The target is a bacterial DUF1801 domain-containing protein.

Target sequence: MQTNPKVDEFMDELEHPLKEELQVVRRIILEANPKMTEDIKWGGPTFSYGKNMATLTVRTKKFVHLFFQEGASIKDNSGLLDGDAEHVRVARFHSMEEVEEKKDDLVAVVEEFVRMQEAE

Starting minibinder sequence: QNSEEDRYIKETMKKVKNEGELIARFGKLLKESGVSEEERQMLIEMVVTVYRDSSLEDAVQKAKELIRNAQ

Predicted complex (target, then binder):
């Protein structure tokens, strides 16, 4: 797994009560598919394959807040992706325990997103 | 970098008291910054999720950040 130095610098400077959890979620996403890339967009680490998939919205301090720009279009049998908006969905992780509990669900969402981009 | 634009953003967002004003004022600033309608809808939804999941103050700060990055 190779990280983007721009995101590394952002995370190094970040003050967040769940910083370790943010880094683990970041790692899970990047390791789920080696072609997944990251950059800083919309004020946070943003993960992409062809299109932008999700952004860590770091202003939310109570949990890891992972925002999926077109999350409504991603098939998710687990309930990880929450919300009723037309386009966007969110995933929330309140602790390291919850990150580990939801890890396989997050990997499945990343794999479905990649499958969708490759089908296009 | 443009202190007049920053002042304008701050003044426009200063009186946001609820979700409706957040959407209206943020949407106005996005349109004035030339953000496409499709991207405006997505960014408004992003800011609304911050409001609902955190606070109005966090949502307002996120909105200002997004406007500054759009310029």
């Amino acid at each position: 797994m190779q990280t983007n130095p721009k995101v590394d610098e952002f995370m190094d400077e970040l003050e967040h009560p769940l910083k370790e959890e943010l880094q683990v979620v970041r790692r899970i996403i990047l390791e789920a598919n080696p072609k997944m890339t990251e950059d800083i967009k919309w004020g946070g680490p943003t993960f992409s394959y062809g299109k932008n998939m999700a952004t860590l919205t770091v202003r939310t301090k109570k949990f890891v807040h992972l925002f999926f720009q077109e999350g409504a279009s991603i098939k998710d049998n687990s309930g990880l992706l929450d919300g009723d908006a037309e386009h966007v969905r969110v995933a929330r992780f309140h602790s390291m325990e919850e990150v580990e509990e939801k890890k396989d669900d997050l990997v499945a969402v990343v794999e479905e997103f990649v499958r969708m981009q490759e089908a296009e | 970098q443009n202190s007049e634009e920053d002042r304008y953003i701050k003044e426009t967002m200063k009186k946001v008291k609820n979700e409706g004003e957040l959407i209206a004022r943020f949407g106005k600033l996005l349109k004035e910054s030339g953000v496409s309608e499709e991207e405006r809808q997505m960014l408004i939804e992003m800011v609304v999720t911050v409001y609902r999941d955190s606070s109005l103050e966090d949502a307002v700060q996120k909105a200002k950040e997004l406007i500054r990055n759009a310029q």

No experiment stands behind these structures or binding outcomes; all are predictions.

Predicted binding verdict, R52I in the binder: much worse than the starting design. R52, on helix 3, only grazes the target's D84, yet with isoleucine there is no reliable model of the complex. So faint a contact does not explain the loss. The starting design remains the current lead.

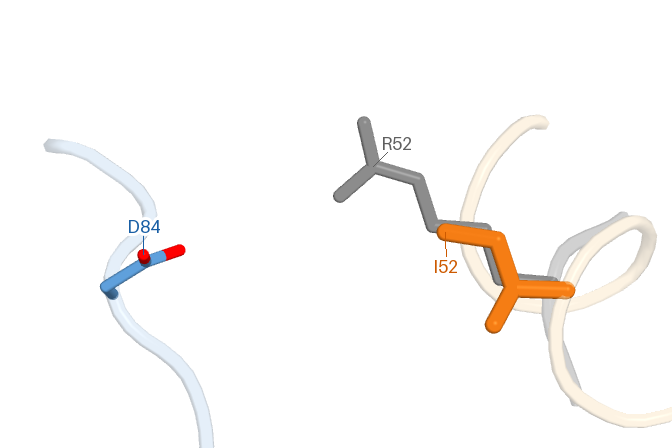
R52I near target D84, with the old side chain gray, the new one orange and target residues blue. The close-ups each come from a single predicted structure, whose polar contacts are dashed; only those that persist from model to model count as bonds in the text.

After T49I, the predicted affinity for the target is higher. On helix 3, threonine lies against the target's F67 and V90, and isoleucine against F67 and V88. Replacing a hydroxyl with more hydrocarbon probably suits this nonpolar patch. Nearby, binder M42 trades target F67 for H87 and V88, binder M46 leaves target W42, and binder E45 adds a hydrogen bond to the target's E86 backbone. This variant becomes the current lead.

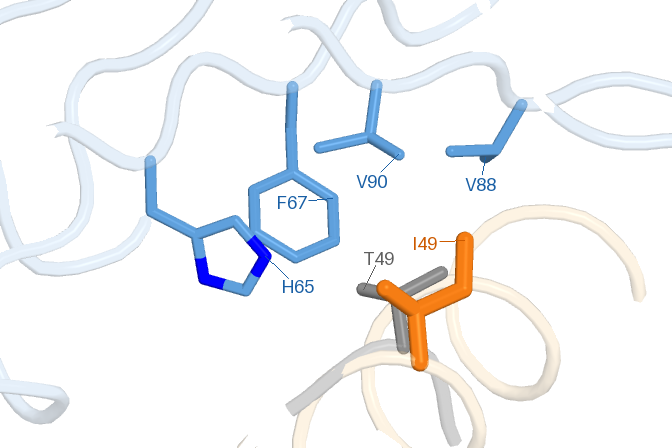
T49I with target H65, F67, V88 and V90.

Substitution E45L, standing against the current lead: predicted to underperform it badly. E45, on helix 3, rests along the target's A85–V88 loop and hydrogen-bonds to the backbone of E86, H87 and V88. Leucine's side chain cannot form such bonds, and no dependable pose emerges. The bonds seem to outweigh any repulsion from the target's E86.

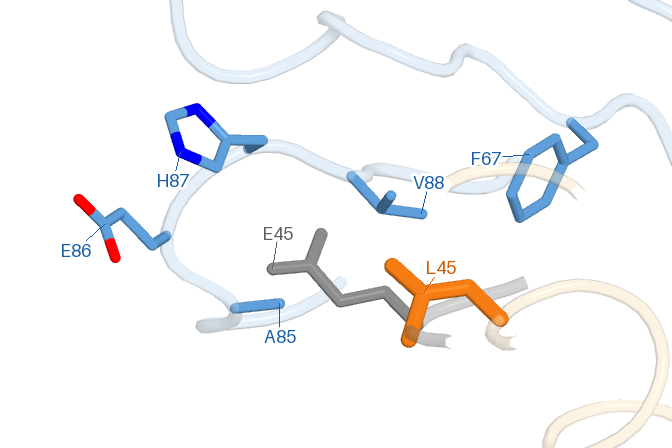
E45L with target F67 and the A85–V88 loop.

Basically, E45D/V50M pushes predicted binding downward. Aspartate keeps the charge but touches only the target's V88, apparently too short to bond with the loop backbone. One turn along helix 3, position 50 leaves the target's F67 for T57 and R59. Either edit could be responsible.

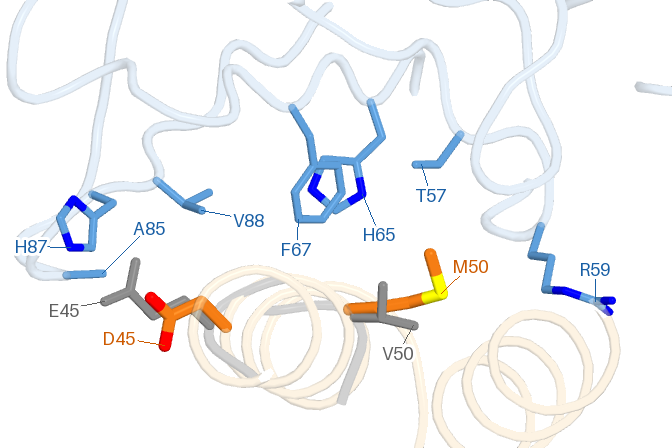
E45D/V50M with target T57, R59, F67, H87 and V88.

Note re E65S: weakens predicted affinity for the target. E65, on helix 4, sits against the target's G43 and forms a salt bridge with R59. Short, neutral serine only brushes these two and W42, so the missing charge pair is the likely cost.

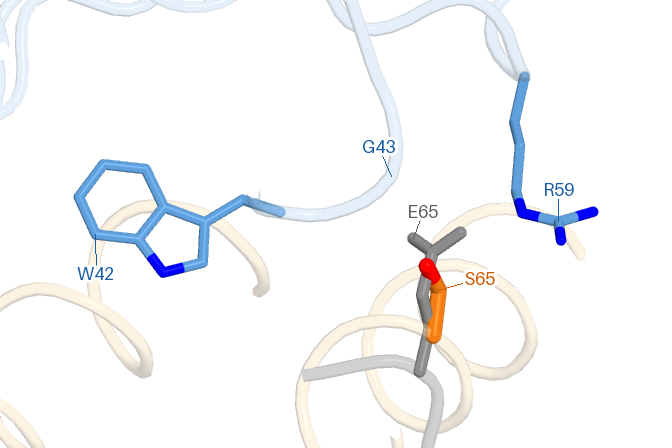
E65S with target W42, G43 and R59.

Predicted binding verdict, I49H in the binder: sharply worsened. Histidine still meets the target's F67 but exchanges V88 for V90, while binder M42 loses target H87 and binder M46 loses target V88. A polar ring is probably a poor match for this greasy surface.

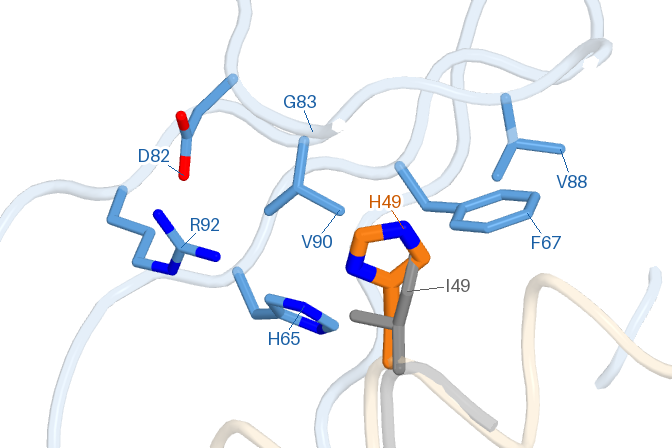
I49H with target F67, V88, V90 and R92.

After M42N/I49F, the modelled affinity is lower. On helix 3, N42 gives up methionine's packing against the target's Q69, H87 and V88, instead touching W42 and hydrogen-bonding to E70 and the Q69 backbone. F49 keeps the target's F67 and V88 and spreads onto G83, A85 and V90. These extra contacts bring no net benefit, though the two edits cannot be judged separately.

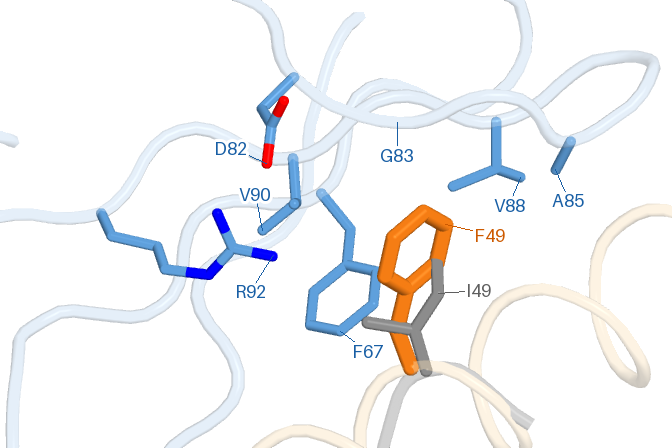
I49F with target F67, G83, A85, V88 and V90.

Substitution L66F, standing against the current lead: predicted to roughly match it. Both side chains lean on the target's W42 from helix 4, suggesting that either hydrophobe can cover the tryptophan. Binder M42 loses touch with target H87 and V88 at no evident net cost. L66 is retained.

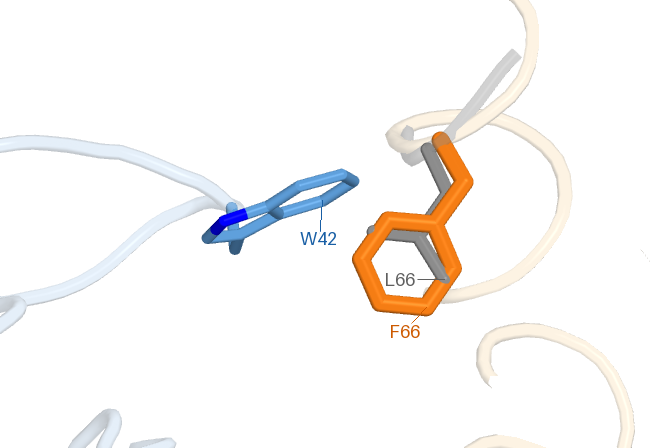
L66F with target W42.

Basically, M42L/D53S pushes predicted binding far downward, and the variant has no trustworthy pose. In the current lead, D53 on helix 3 lies against the target's F63 and H65, hydrogen-bonds to H65 and forms a salt bridge with R92. Serine cannot supply that charge, and branched leucine may fit less well than methionine among the target's Q69, H87 and V88. Their separate costs are unknown.

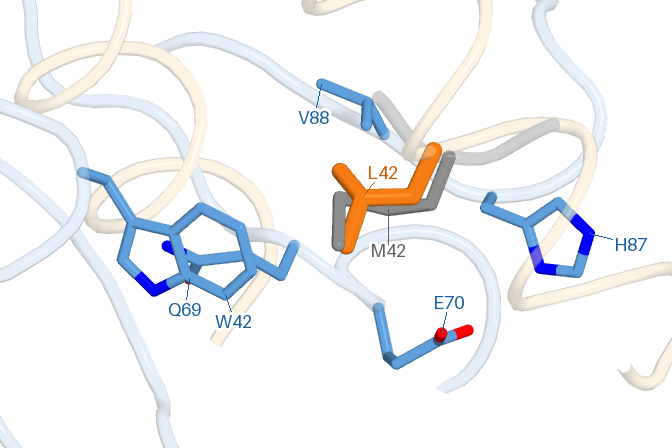
M42L, overlaid on the earlier design's pose, with target W42, Q69, H87 and V88.

Note re M42I/E45L: greatly weakens predicted affinity. The model cannot place the binder with confidence. Both edits alter side chains that meet the target's H87 and V88, but E45L has the same effect alone, so this variant says little about isoleucine at 42.

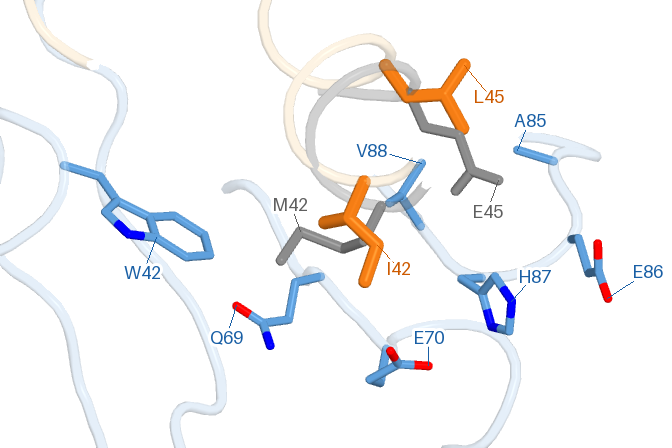
M42I/E45L with target W42, Q69 and the A85–V88 loop.

Predicted binding verdict, V50P in the binder: severely worsened. Valine packs against the target's F67, whereas proline yields no convincing complex. Lacking a backbone NH, proline probably distorts helix 3, which carries much of the interface.

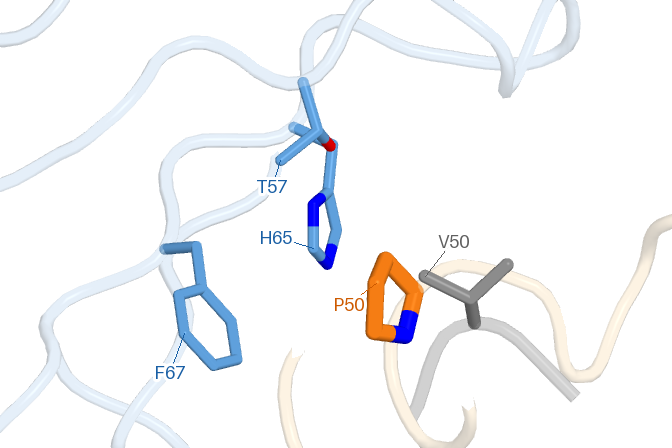
V50P with target T57, H65 and F67.

After E38Y/D53Y, the expected affinity is much lower. On helix 3, Y38 keeps contact with the target's H87 and replaces a like-charge approach to E70 with a hydrogen bond. Y53 still touches the target's F63 and H65, but loses the bond to H65 and trades the R92 salt bridge for a hydrogen bond. Losing that charge pair is a plausible cause, although neither edit is tested alone.

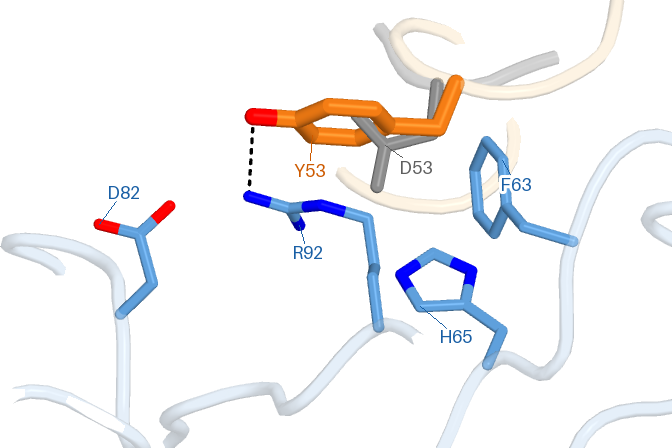
D53Y with target F63, H65, D82 and R92.

Substitution set S36P/E65D, standing against the current lead: predicted to outperform it. Position 36 lies in a binder loop and has no lasting target contact as either residue. D65 preserves the contact with the target's G43 and the salt bridge to R59. Binder K62 gains packing and a hydrogen bond with target T57, binder I49 adds target V90, and binder M42 loses target V88. Proline may stiffen the loop, or the shorter acid may seat helix 4 better; the credit cannot be divided. Both edits carry forward in the current lead.

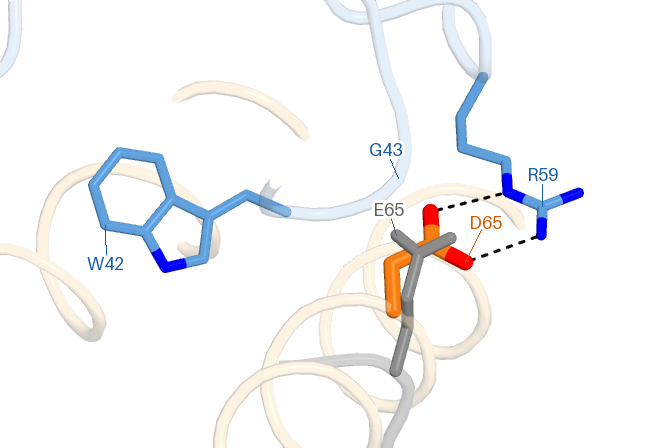
E65D with target W42, G43 and R59.

Basically, L66K pushes predicted binding steeply downward. Leucine's packing on the target's W42 gives way to an uncertain pose. Since phenylalanine is tolerated here, the trouble is probably lysine's charge on a nonpolar contact, with the target's K41 also nearby.

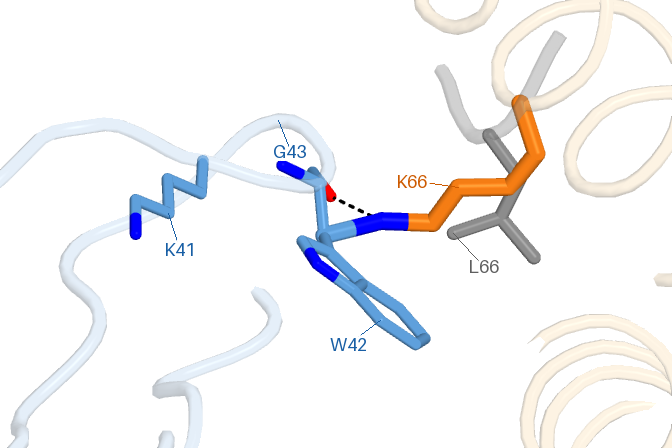
L66K with target K41, W42 and G43.

Note re E45H/D65G: strongly weakens predicted affinity, leaving no credible pose. The variant removes both the glutamate that grips the target's E86–V88 backbone and the aspartate that pairs with its R59. Glycine may also loosen helix 4. Any of these could contribute.

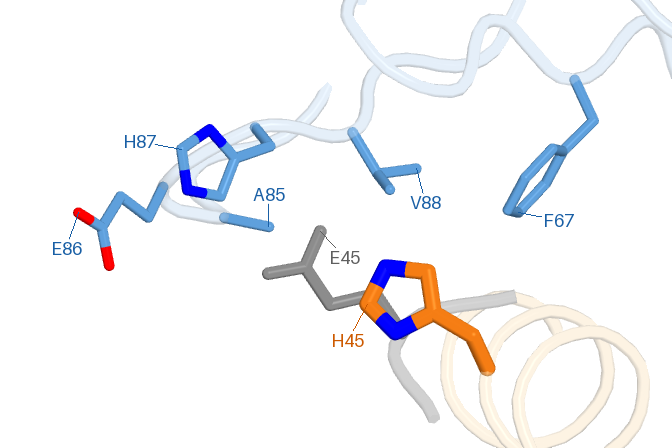
E45H with target F67 and the A85–V88 loop.

Predicted binding verdict, E45V/Q61H in the binder: greatly worsened. Valine touches only the target's V88 and makes none of glutamate's backbone bonds, while binder I49 slips off target V88 and V90. On helix 4, H61 meets the target's R59 just as glutamine does. Position 45 is therefore the likelier cause, though it is not isolated here.

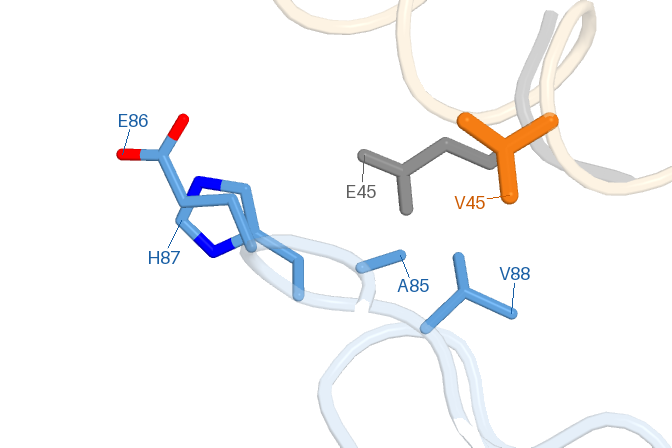
E45V with target A85, E86, H87 and V88.

After V50Q, the computed affinity is far lower. Glutamine abandons valine's contact with the target's F67 and hydrogen-bonds to T60. Binder Q41 also loses target H87, and binder K62 loses its packing on target T57. The new bond appears to be a poor exchange for compact nonpolar packing.

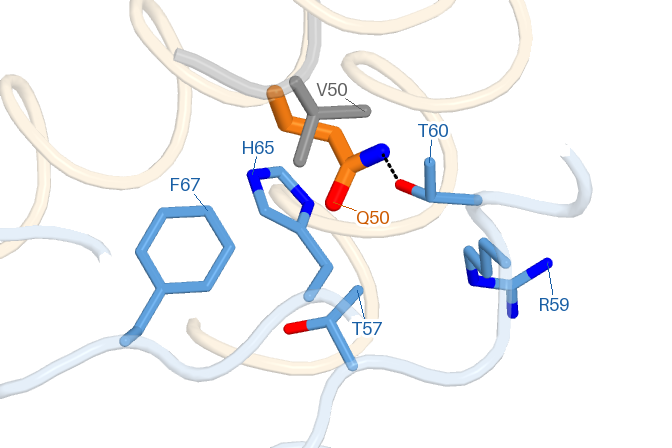
V50Q with target T57, R59, T60, H65 and F67.

Substitution set E45D/D53A, standing against the current lead: predicted to fall far short of it. No well-defined complex results. Aspartate probably cannot reach the target's E86–V88 backbone, and alanine offers nothing polar to its H65 or R92. Both anchors change together, so their shares remain unclear.

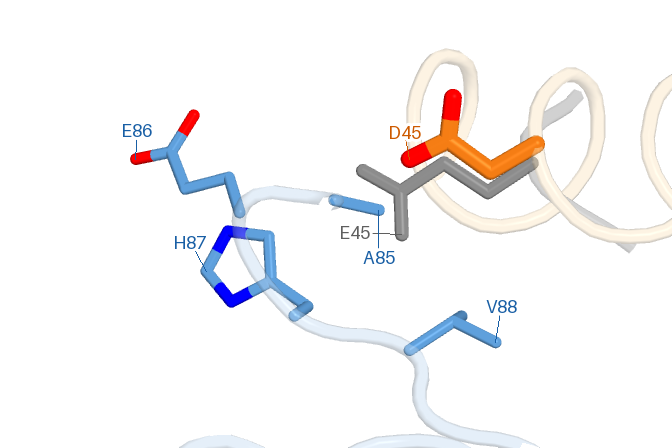
E45D with target A85, E86, H87 and V88.

The best design overall is S36P/T49I/E65D. It is predicted to bind far better than the starting design, with a confidently modelled interface.

Final sequence: QNSEEDRYIKETMKKVKNEGELIARFGKLLKESGVPEEERQMLIEMVVIVYRDSSLEDAVQKAKDLIRNAQ

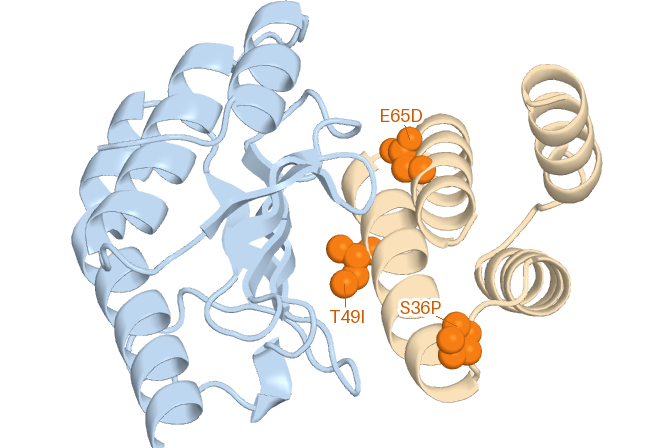
The final complex, with the target pale blue, the binder pale orange and side chains that differ from the start as orange spheres.

The predictions favor a binder that lays nonpolar side chains from helix 3 across the target's F67, V88 and V90: isoleucine at 49 and valine at 50, supported by M46. Beside them, M42 spans the target's W42, Q69 and H87, though it is never edited alone. On helix 4, position 66 wants leucine or phenylalanine against the target's W42.

Around this core, the models favor three binder acids. Position 45 wants glutamate, long enough to bond with the target's E86–V88 backbone. Position 65 wants an acid facing the target's R59, with aspartate preferred in combination with the loop's P36. Aspartate at 53 pairs with the target's H65 and R92, although the evidence for it comes only from paired edits.

The predictions argue against removing these acids, shortening E45, putting polar or charged side chains at 49, 50 or 66, and placing proline within helix 3. They also favor keeping binder R52, despite how little it touches the target.